Q: Which surface of the target does this nanobody cover?

A: The target is a bacterial DUF4325 domain-containing protein, and the binder covers a patch of helices and neighbouring loop that mixes hydrophobic and charged side chains. All structures and binding effects here are computed, not measured.

Q: These are the sequences, numbered sequentially along each chain rather than by an antibody scheme.

Target: MEKIEISVLKHFSPTPGPRYIHEGKFSGELFRQTVLYPKVSEAIEKNIPFEVNLDKTAGYGTSFLEESFGGLIRIHKLSYDKILSLMTLISKEEDYLIDDVNEYLNDANEESKK

Starting binder: AVQLQASGGGFVQPGGSLRLSCAASGFVSSINGMGWFRQAPGKEREFVSAILLKLGITYYADSVKGRFTISRDNSKNTVYLQMNSLRAEDTATYYCAAIKYGPNFDEEDFDYWGQGTQVTVSS

The two are predicted to dock like this:
């Protein structure tokens, strides 16, 4: 079965950084613009599942993850329902990040309704 | 698929300049960045420079910083490498490469490769 795979370690950085490009290296904005959005957009267009693997990095700040995932909705206007229907999050080392990312997506979706 | 055509190599004296070009064709909307590697005889291929096509962010190996400048012309799907203050150790075959995703510029992460163009710096 075809699926799109996204790995922060493999496709981006072992040391994810701040929120915005202007704040430092390997920002959530950079990850979203160069990896996450292109791959998620492709998955949605093809209506195929995608996986985002968060394991094996030095860890994540709240701002990195919120900018990366919340920005899919805020900036790129992707459908929250489509993302939830196609996305699998993998975070075995830090399982609580799955809930965090889902909260960021939900918050961005609720804000878009205002 | 993407095809890459490199050009602009040649012979030059130390201290001289050359400008390399790399034109991309085919499914160019799929690539996020383009860059250059080089390989001297008996050495491993090494990263030289890269640029993220949409964002314009540039990267350089320490050995070329301040001497080489990478640039893009997105209307022609072309990147350029302006090489100034050339040294004998810059002698190598220069390869253009393109990457579909991410700002990682490790050799194995590049998806498409062009043919090499020879740069020879000799007095």
């Amino acid at each position: 079965m075809e699926k799109i795979e996204i790995s922060v370690l493999k496709h981006f950085s072992p040391t994810p950084g701040p929120r915005y490009i202007h704040e430092g290296k390997f920002s959530g904005e950079l990850f979203r613009q160069t990896v996450l959005y292109p791959k998620v957009s492709e998955a949605i267009e093809k209506n195929i599942p995608f996986e985002v693997n968060l394991d094996k990095t030095a860890g994540y700040g709240t701002s990195f993850l919120e900018e990366s995932f919340g920005g899919l909705i805020r900036i790129h206007k992707l459908s929250y329902d489509k993302i939830l229907s196609l996305m699998t999050l993998i975070s075995k080392e830090e399982d609580y990040l799955i809930d965090d990312v889902n909260e960021y997506l939900n918050d961005a979706n609720e804000e878009s309704k205002k | 698929a993407v095809q890459l055509q490199a050009s602009g190599g040649g012979f030059v004296q130390p201290g001289g300049s050359l400008r390399l070009s790399c034109a991309a064709s085919g499914f160019v909307s799929s690539i996020n960045g383009m860059g250059w590697f080089r390989q001297a005889p008996g050495k491993e291929r090494e990263f030289v420079s890269a640029i993220l096509l949409k964002l314009g962010i540039t990267y350089y190996a320490d050995s070329v910083k301040g001497r080489f400048t990478i640039s893009r012309d997105n209307s022609k799907n072309t990147v350029y490498l302006q090489m100034n203050s050339l040294r004998a150790e810059d002698t190598a075959t220069y390869y253009c490469a393109a990457i579909k995703y991410g700002p990682n510029f490790d050799e194995e992460d590049f998806d498409y490769w062009g043919q090499g163009t020879q740069v020879t710096v000799s007095s």

Where do they meet?

A: In the binder's CDR2, Leu55 and Ile57 rest against target Ile21. In CDR3, Tyr101 lies on target Pro38 and Lys39 and hydrogen-bonds to Glu42, while Gly102 makes a backbone-to-backbone hydrogen bond with target Thr34. Binder Pro103 sits against target Phe12 and Leu30, and binder Asn104 hydrogen-bonds to that phenylalanine's backbone. Each round mutates the best design so far, called the template.

Q: Is the P103I variant a stronger or weaker binder than the starting template?

A: Stronger, by prediction. Proline touches target Phe12 and Leu30, whereas isoleucine keeps Phe12 and trades Leu30 for Phe26 and Thr34. A branched hydrophobic side chain probably fits this partly aromatic patch better. P103I joins the template.

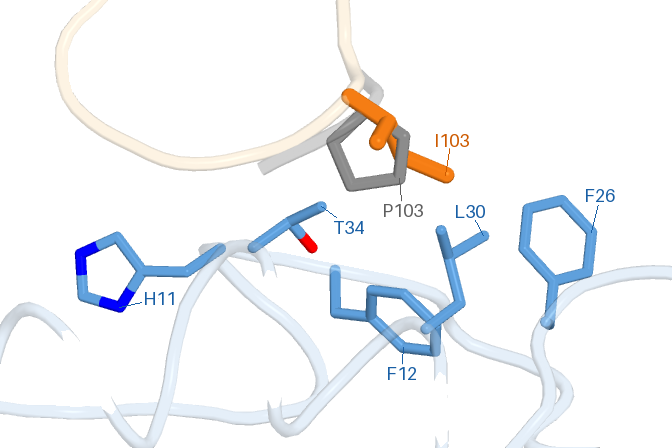
P103I, with the old side chain gray, the new one orange and target residues, including Phe12, Phe26, Leu30 and Thr34, blue. In every panel, a dashed line is a polar contact in that particular model; the text counts only contacts that most of the models share.

Q: Does L55R give the target a stronger partner than the template?

A: No, a far weaker one is predicted. In the template, Leu55 touches target Ile21 and Gln33, but with arginine no reliable binding arrangement emerges. A long, charged side chain may be a poor neighbour for the hydrophobic Ile21. Leucine stays.

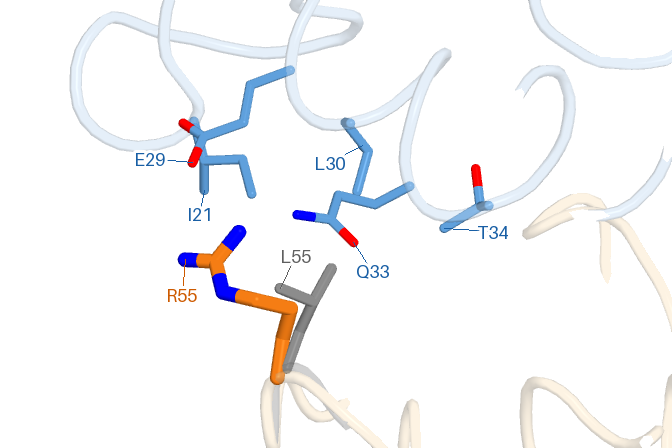
L55R, laid onto the template's pose, near target Ile21, Glu29 and Gln33.

Q: With N32S and K100S, is binding tightened or loosened?

A: Greatly loosened, by the look of the prediction. Binder Asn32, in CDR1, only grazes target Gln33 and Thr34, and binder Lys100 only grazes Thr34, yet the variant cannot be placed with confidence. Such light contacts don't explain the loss, and neither mutation can be singled out. Both are dropped.

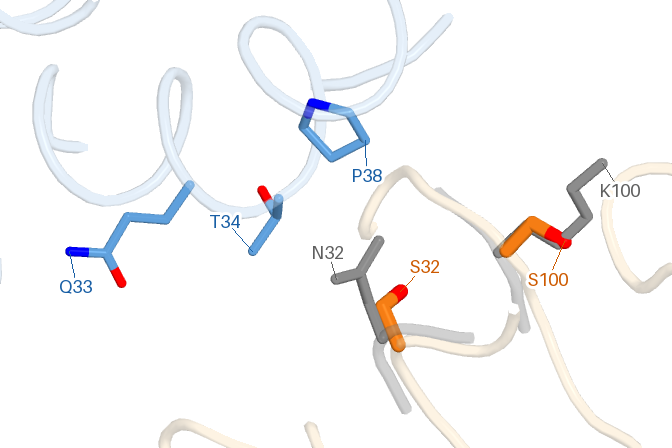
N32S and K100S beside target Gln33, Thr34 and Pro38.

Q: Does the G102N variant lose affinity for the target?

A: Yes, much of its predicted affinity is lost. Binder Gly102 bonds backbone to backbone with target Thr34, and asparagine leaves the pose uncertain. So close an approach may leave no room for a side chain, or may need a backbone shape that glycine adopts most easily. The template keeps glycine.

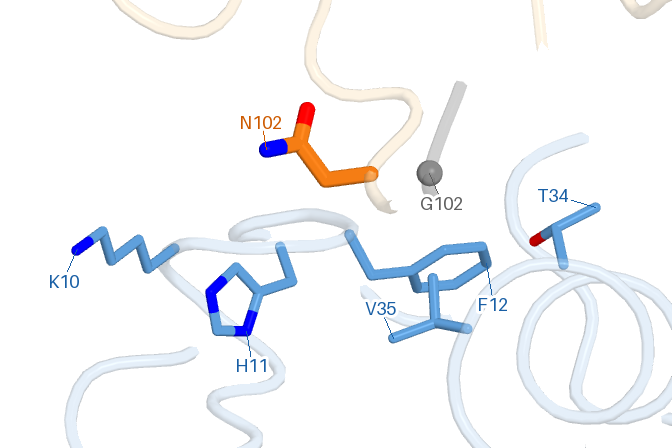
G102N among target His11, Phe12, Thr34 and Val35.

Q: How does N32Y with I57V rate: helps, hurts or neutral?

A: It hurts predicted binding badly, and no dependable pose remains. Tyrosine adds bulk where binder Asn32 brushes target Gln33 and Thr34, while valine shortens the side chain resting on target Ile21. Crowding, lost packing or both could be responsible. Neither mutation is kept.

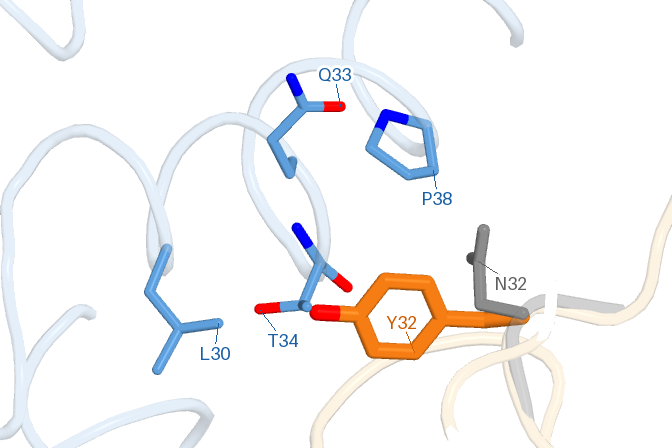
N32Y, laid onto the template's pose, near target Leu30, Gln33 and Thr34.

Q: Is the Y101D variant a stronger or weaker binder?

A: Far weaker, as modelled, with no convincing placement. Binder Tyr101 spans target Pro38 and Lys39 and hydrogen-bonds to Glu42. Aspartate lacks the ring and the reach, and its negative charge may repel that glutamate. Tyrosine stays.

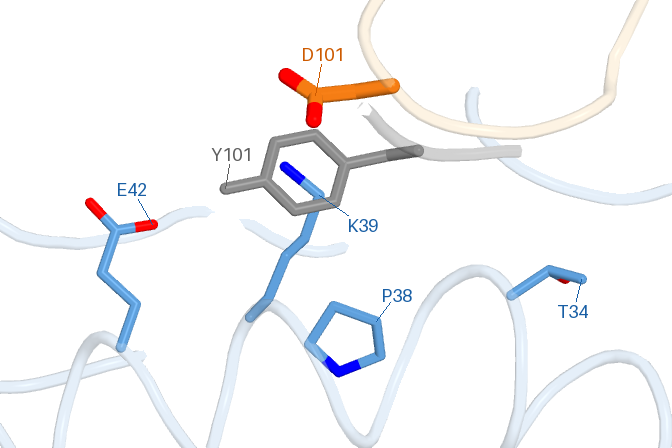
Y101D facing target Pro38, Lys39 and Glu42.

Q: Does I103L give the target a stronger partner?

A: No, a much weaker one is expected. Binder Ile103 nestles against target Phe12, Phe26 and Thr34, while the leucine variant has no settled pose. The two are equal in size and similarly hydrophobic, so shape probably matters: isoleucine branches at the beta carbon, next to the backbone, and leucine one carbon farther out. The template is unchanged.

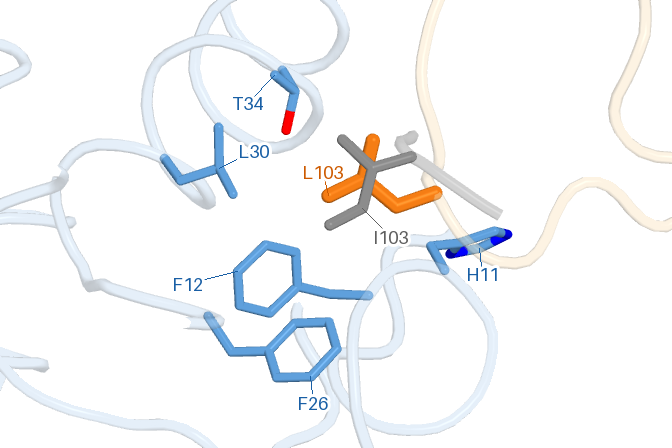
I103L beside target Phe12, Phe26, Leu30 and Thr34.

Q: With N32G and I103V, is binding tightened or loosened?

A: Tightened, the prediction suggests. Valine, also beta-branched, retains isoleucine's contacts with target Phe12, Phe26 and Thr34 and adds Leu30. Glycine gives up binder Asn32's faint touch on target Gln33 and Thr34. A neater fit for valine is plausible, but the credit cannot be divided. Both mutations enter the template.

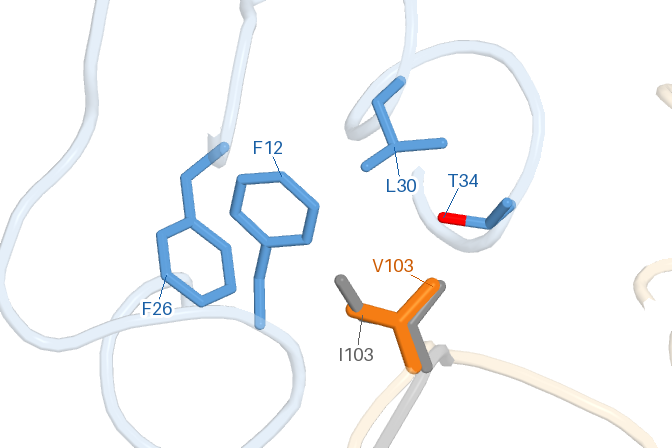
I103V among target Phe12, Phe26, Leu30 and Thr34.

Q: Does the L55F variant lose affinity?

A: Yes, computed affinity falls sharply. Binder Leu55 lies against target Ile21 and Gln33, and phenylalanine yields no trustworthy pose. Hydrophobicity alone seems insufficient, and since arginine also fares poorly, the site may not accept larger side chains. Leucine is retained.

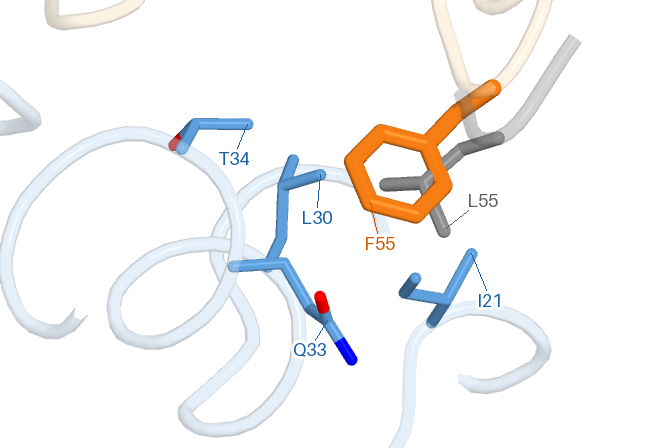
L55F near target Ile21, Leu30 and Gln33.

Q: Does G102D with N104H help, hurt or make no difference?

A: It hurts severely in the prediction, leaving the binder's position unclear. Both original residues hydrogen-bond to the target's backbone, Gly102 at Thr34 and Asn104 at Phe12. Such bonds need precise geometry, which either replacement could disturb. Neither is carried forward.

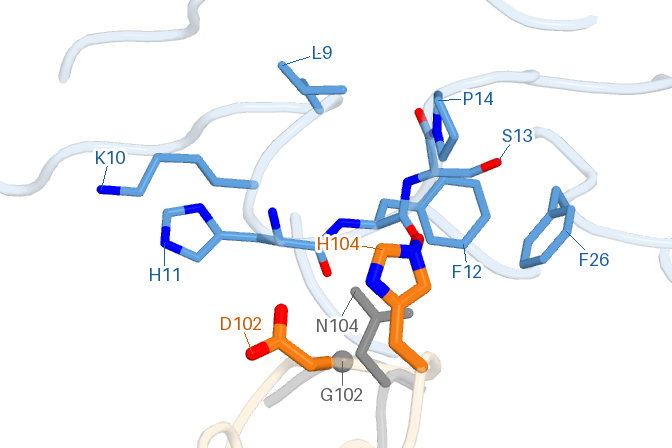
G102D and N104H near target Lys10, His11 and Phe12.

Q: Is the variant with Y101D and G102N stronger or weaker?

A: Far weaker, by prediction, and without a reliable pose. It removes the tyrosine that meets target Pro38, Lys39 and Glu42, along with the glycine bonded to target Thr34. Each mutation is damaging alone on an earlier template, so both probably contribute. The template stands.

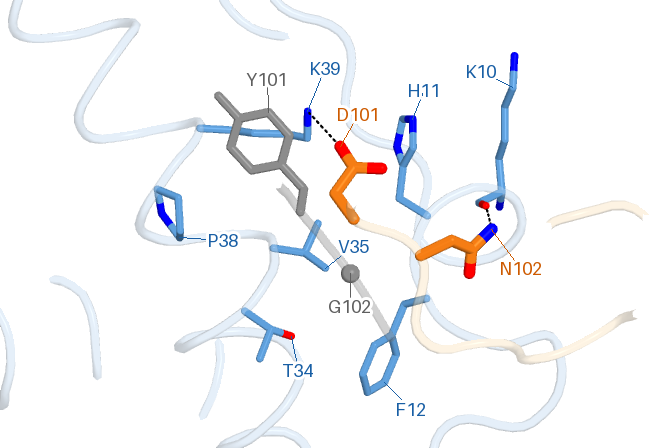
Y101D and G102N beside target Thr34, Val35, Pro38 and Lys39.

Q: Does G102N alone, on the current template, give the target a stronger partner?

A: No, again a far weaker one is predicted. Glycine's backbone bond to target Thr34 gives way to an uncertain pose. Having Gly32 and Val103 in the binder apparently makes asparagine no more acceptable here, so Gly102 stays.

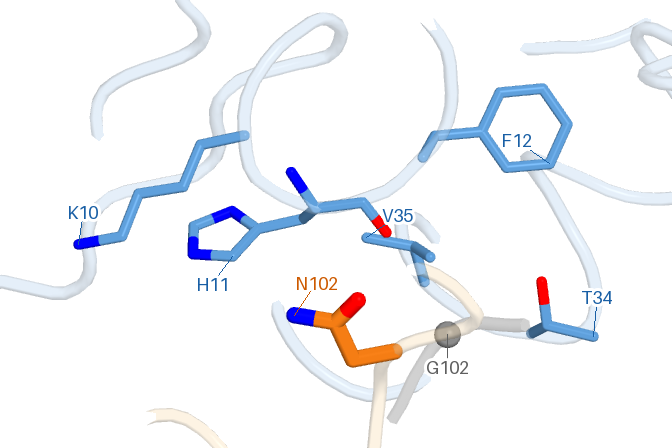
G102N with target Lys10, His11, Phe12, Thr34 and Val35.

Q: With I57W and N104H, is binding tightened or loosened?

A: Greatly loosened, as computed, with no clear arrangement on the target. Tryptophan puts a large ring where binder Ile57 meets target Ile21, and histidine replaces the amide at the position bonded to target Phe12's backbone. N104H now appears in two poor variants, but never alone, so its share is unknown. Both mutations are dropped.

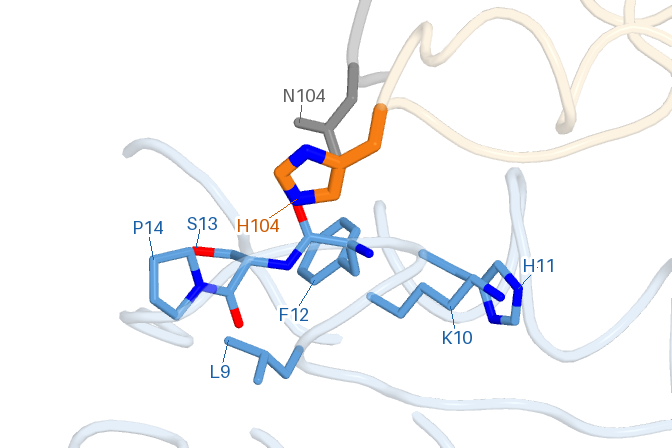
N104H alongside target Leu9 through Pro14.

Q: Does the variant with V28I and D109N lose affinity?

A: No, it gains predicted affinity. Binder position 28, in CDR1, has no steady target contact before or after. Asp109 in CDR3 has none either, but asparagine there hydrogen-bonds to the backbone of target Lys10, perhaps because its amide can donate a hydrogen bond where aspartate cannot.

Other contacts shift too. Binder Val103 gains a backbone-to-backbone bond with target His11, and binder Asn104 now bonds to target Leu9's backbone and leans on Lys10. Meanwhile, Leu55 loses target Ile21 and Val103 loses target Thr34. A closer hold on the target's loop seems to outweigh those losses, though neither mutation is tested alone. Both join the template.

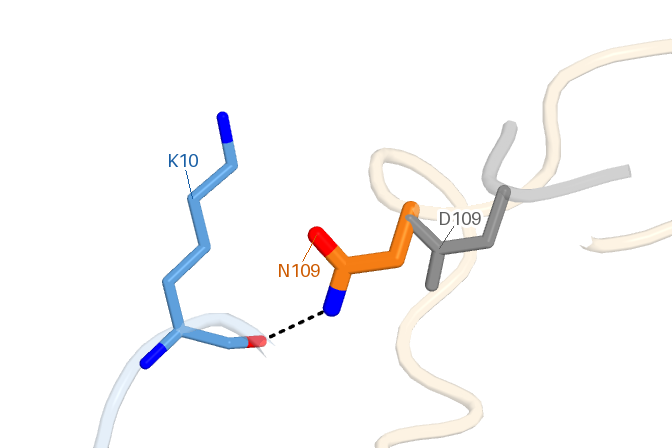
D109N beside target Lys10.

Q: How does I99K with Y101N rate: helps, hurts or neutral?

A: It hurts modelled binding greatly, and no credible pose emerges. Asparagine probably cannot replace tyrosine's contacts with target Pro38, Lys39 and Glu42, echoing Y101D. Binder Ile99 makes no lasting target contact, but a charge there might unsettle CDR3. Neither is kept.

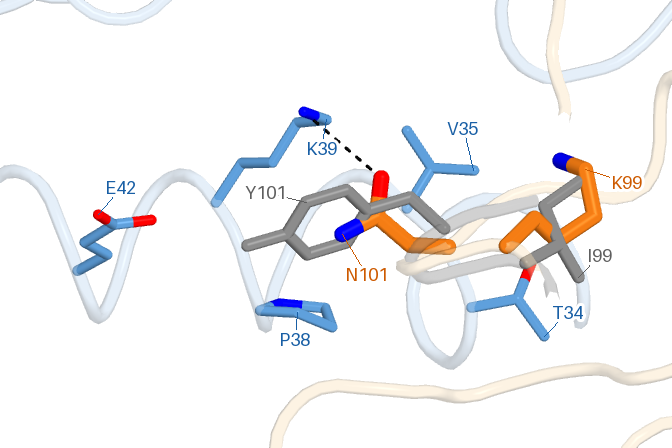
I99K and Y101N with target Thr34, Pro38, Lys39 and Glu42.

Q: Is the variant with V103M and N104Y stronger or weaker?

A: Far weaker, by prediction. Methionine keeps valine's backbone bond to target His11 and its contact with Phe12, but trades Phe26 and Leu30 for Thr34. Tyrosine, like asparagine, lies along target Lys10, His11 and Phe12 and bonds to Leu9's backbone, but loses a bond to Lys10's backbone.

Binder Asn109 also loses its bond to target Lys10, binder Tyr101 switches its hydrogen bond from target Glu42 to Lys39, and binder Leu55 regains target Ile21. The bulkier pair may seat CDR3 less well. The template stays as it is.

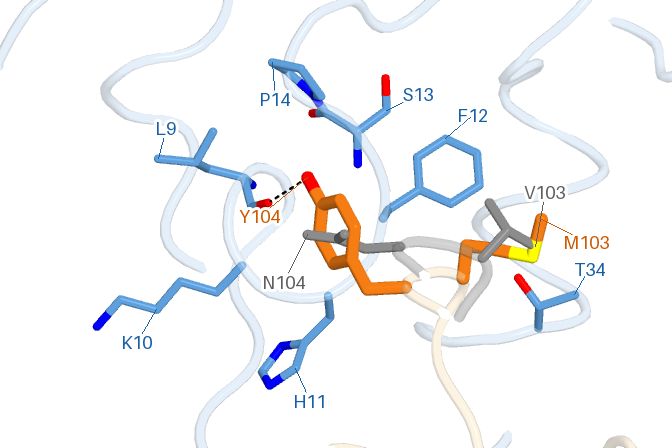
V103M and N104Y near target Leu9, Lys10, His11, Phe12 and Thr34.

Q: Does V103Q with N104F give the target a stronger partner?

A: No, a far weaker one is predicted, with no well-defined pose. Glutamine brings a polar group to valine's place against target Phe12, Phe26 and Leu30. Phenylalanine's side chain cannot hydrogen-bond where asparagine engages the backbone of target Leu9 and Lys10. Either could explain the loss, and neither is adopted.

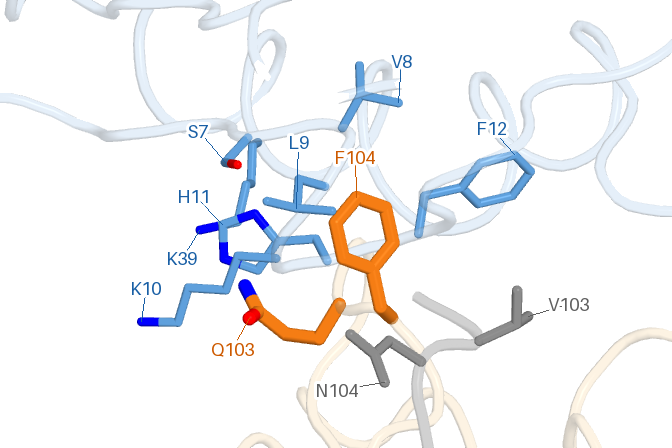
V103Q and N104F, laid onto the template's pose, near target Leu9, Lys10, His11 and Phe12.

Q: Which design ranks best overall?

A: The one carrying V28I, N32G, P103V and D109N relative to the start. It is predicted to bind far better than the starting design, and its interface is modelled with confidence.

Its sequence is: AVQLQASGGGFVQPGGSLRLSCAASGFISSIGGMGWFRQAPGKEREFVSAILLKLGITYYADSVKGRFTISRDNSKNTVYLQMNSLRAEDTATYYCAAIKYGVNFDEENFDYWGQGTQVTVSS

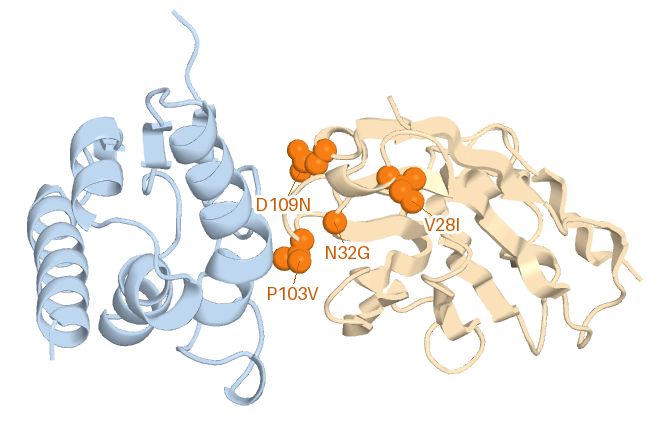
The whole final complex, with the target pale blue, the binder pale orange and the side chains that differ from the start as orange spheres.

Q: What does this target want from a binder?

A: The predictions favor an interface carried mainly by CDR3. They favor tyrosine at binder position 101, with a ring for target Pro38 and Lys39 and a hydroxyl for Glu42, and glycine at 102 against target Thr34's backbone. At 103 they favor a beta-branched hydrophobic residue, valine or isoleucine, for the patch around target Phe12, Phe26 and Leu30. Asparagines at binder positions 104 and 109 suit the loop backbone at target Leu9 and Lys10, though that evidence comes from paired mutations. In CDR2, the favored design keeps the medium-sized aliphatic Leu55 and Ile57 against target Gln33 and Ile21, respectively.

The predictions disfavor arginine or phenylalanine at binder position 55, losing the ring at 101, adding a side chain at 102 and even leucine at 103. Less certainly, they also argue against long side chains at 103 and aromatic rings at 104.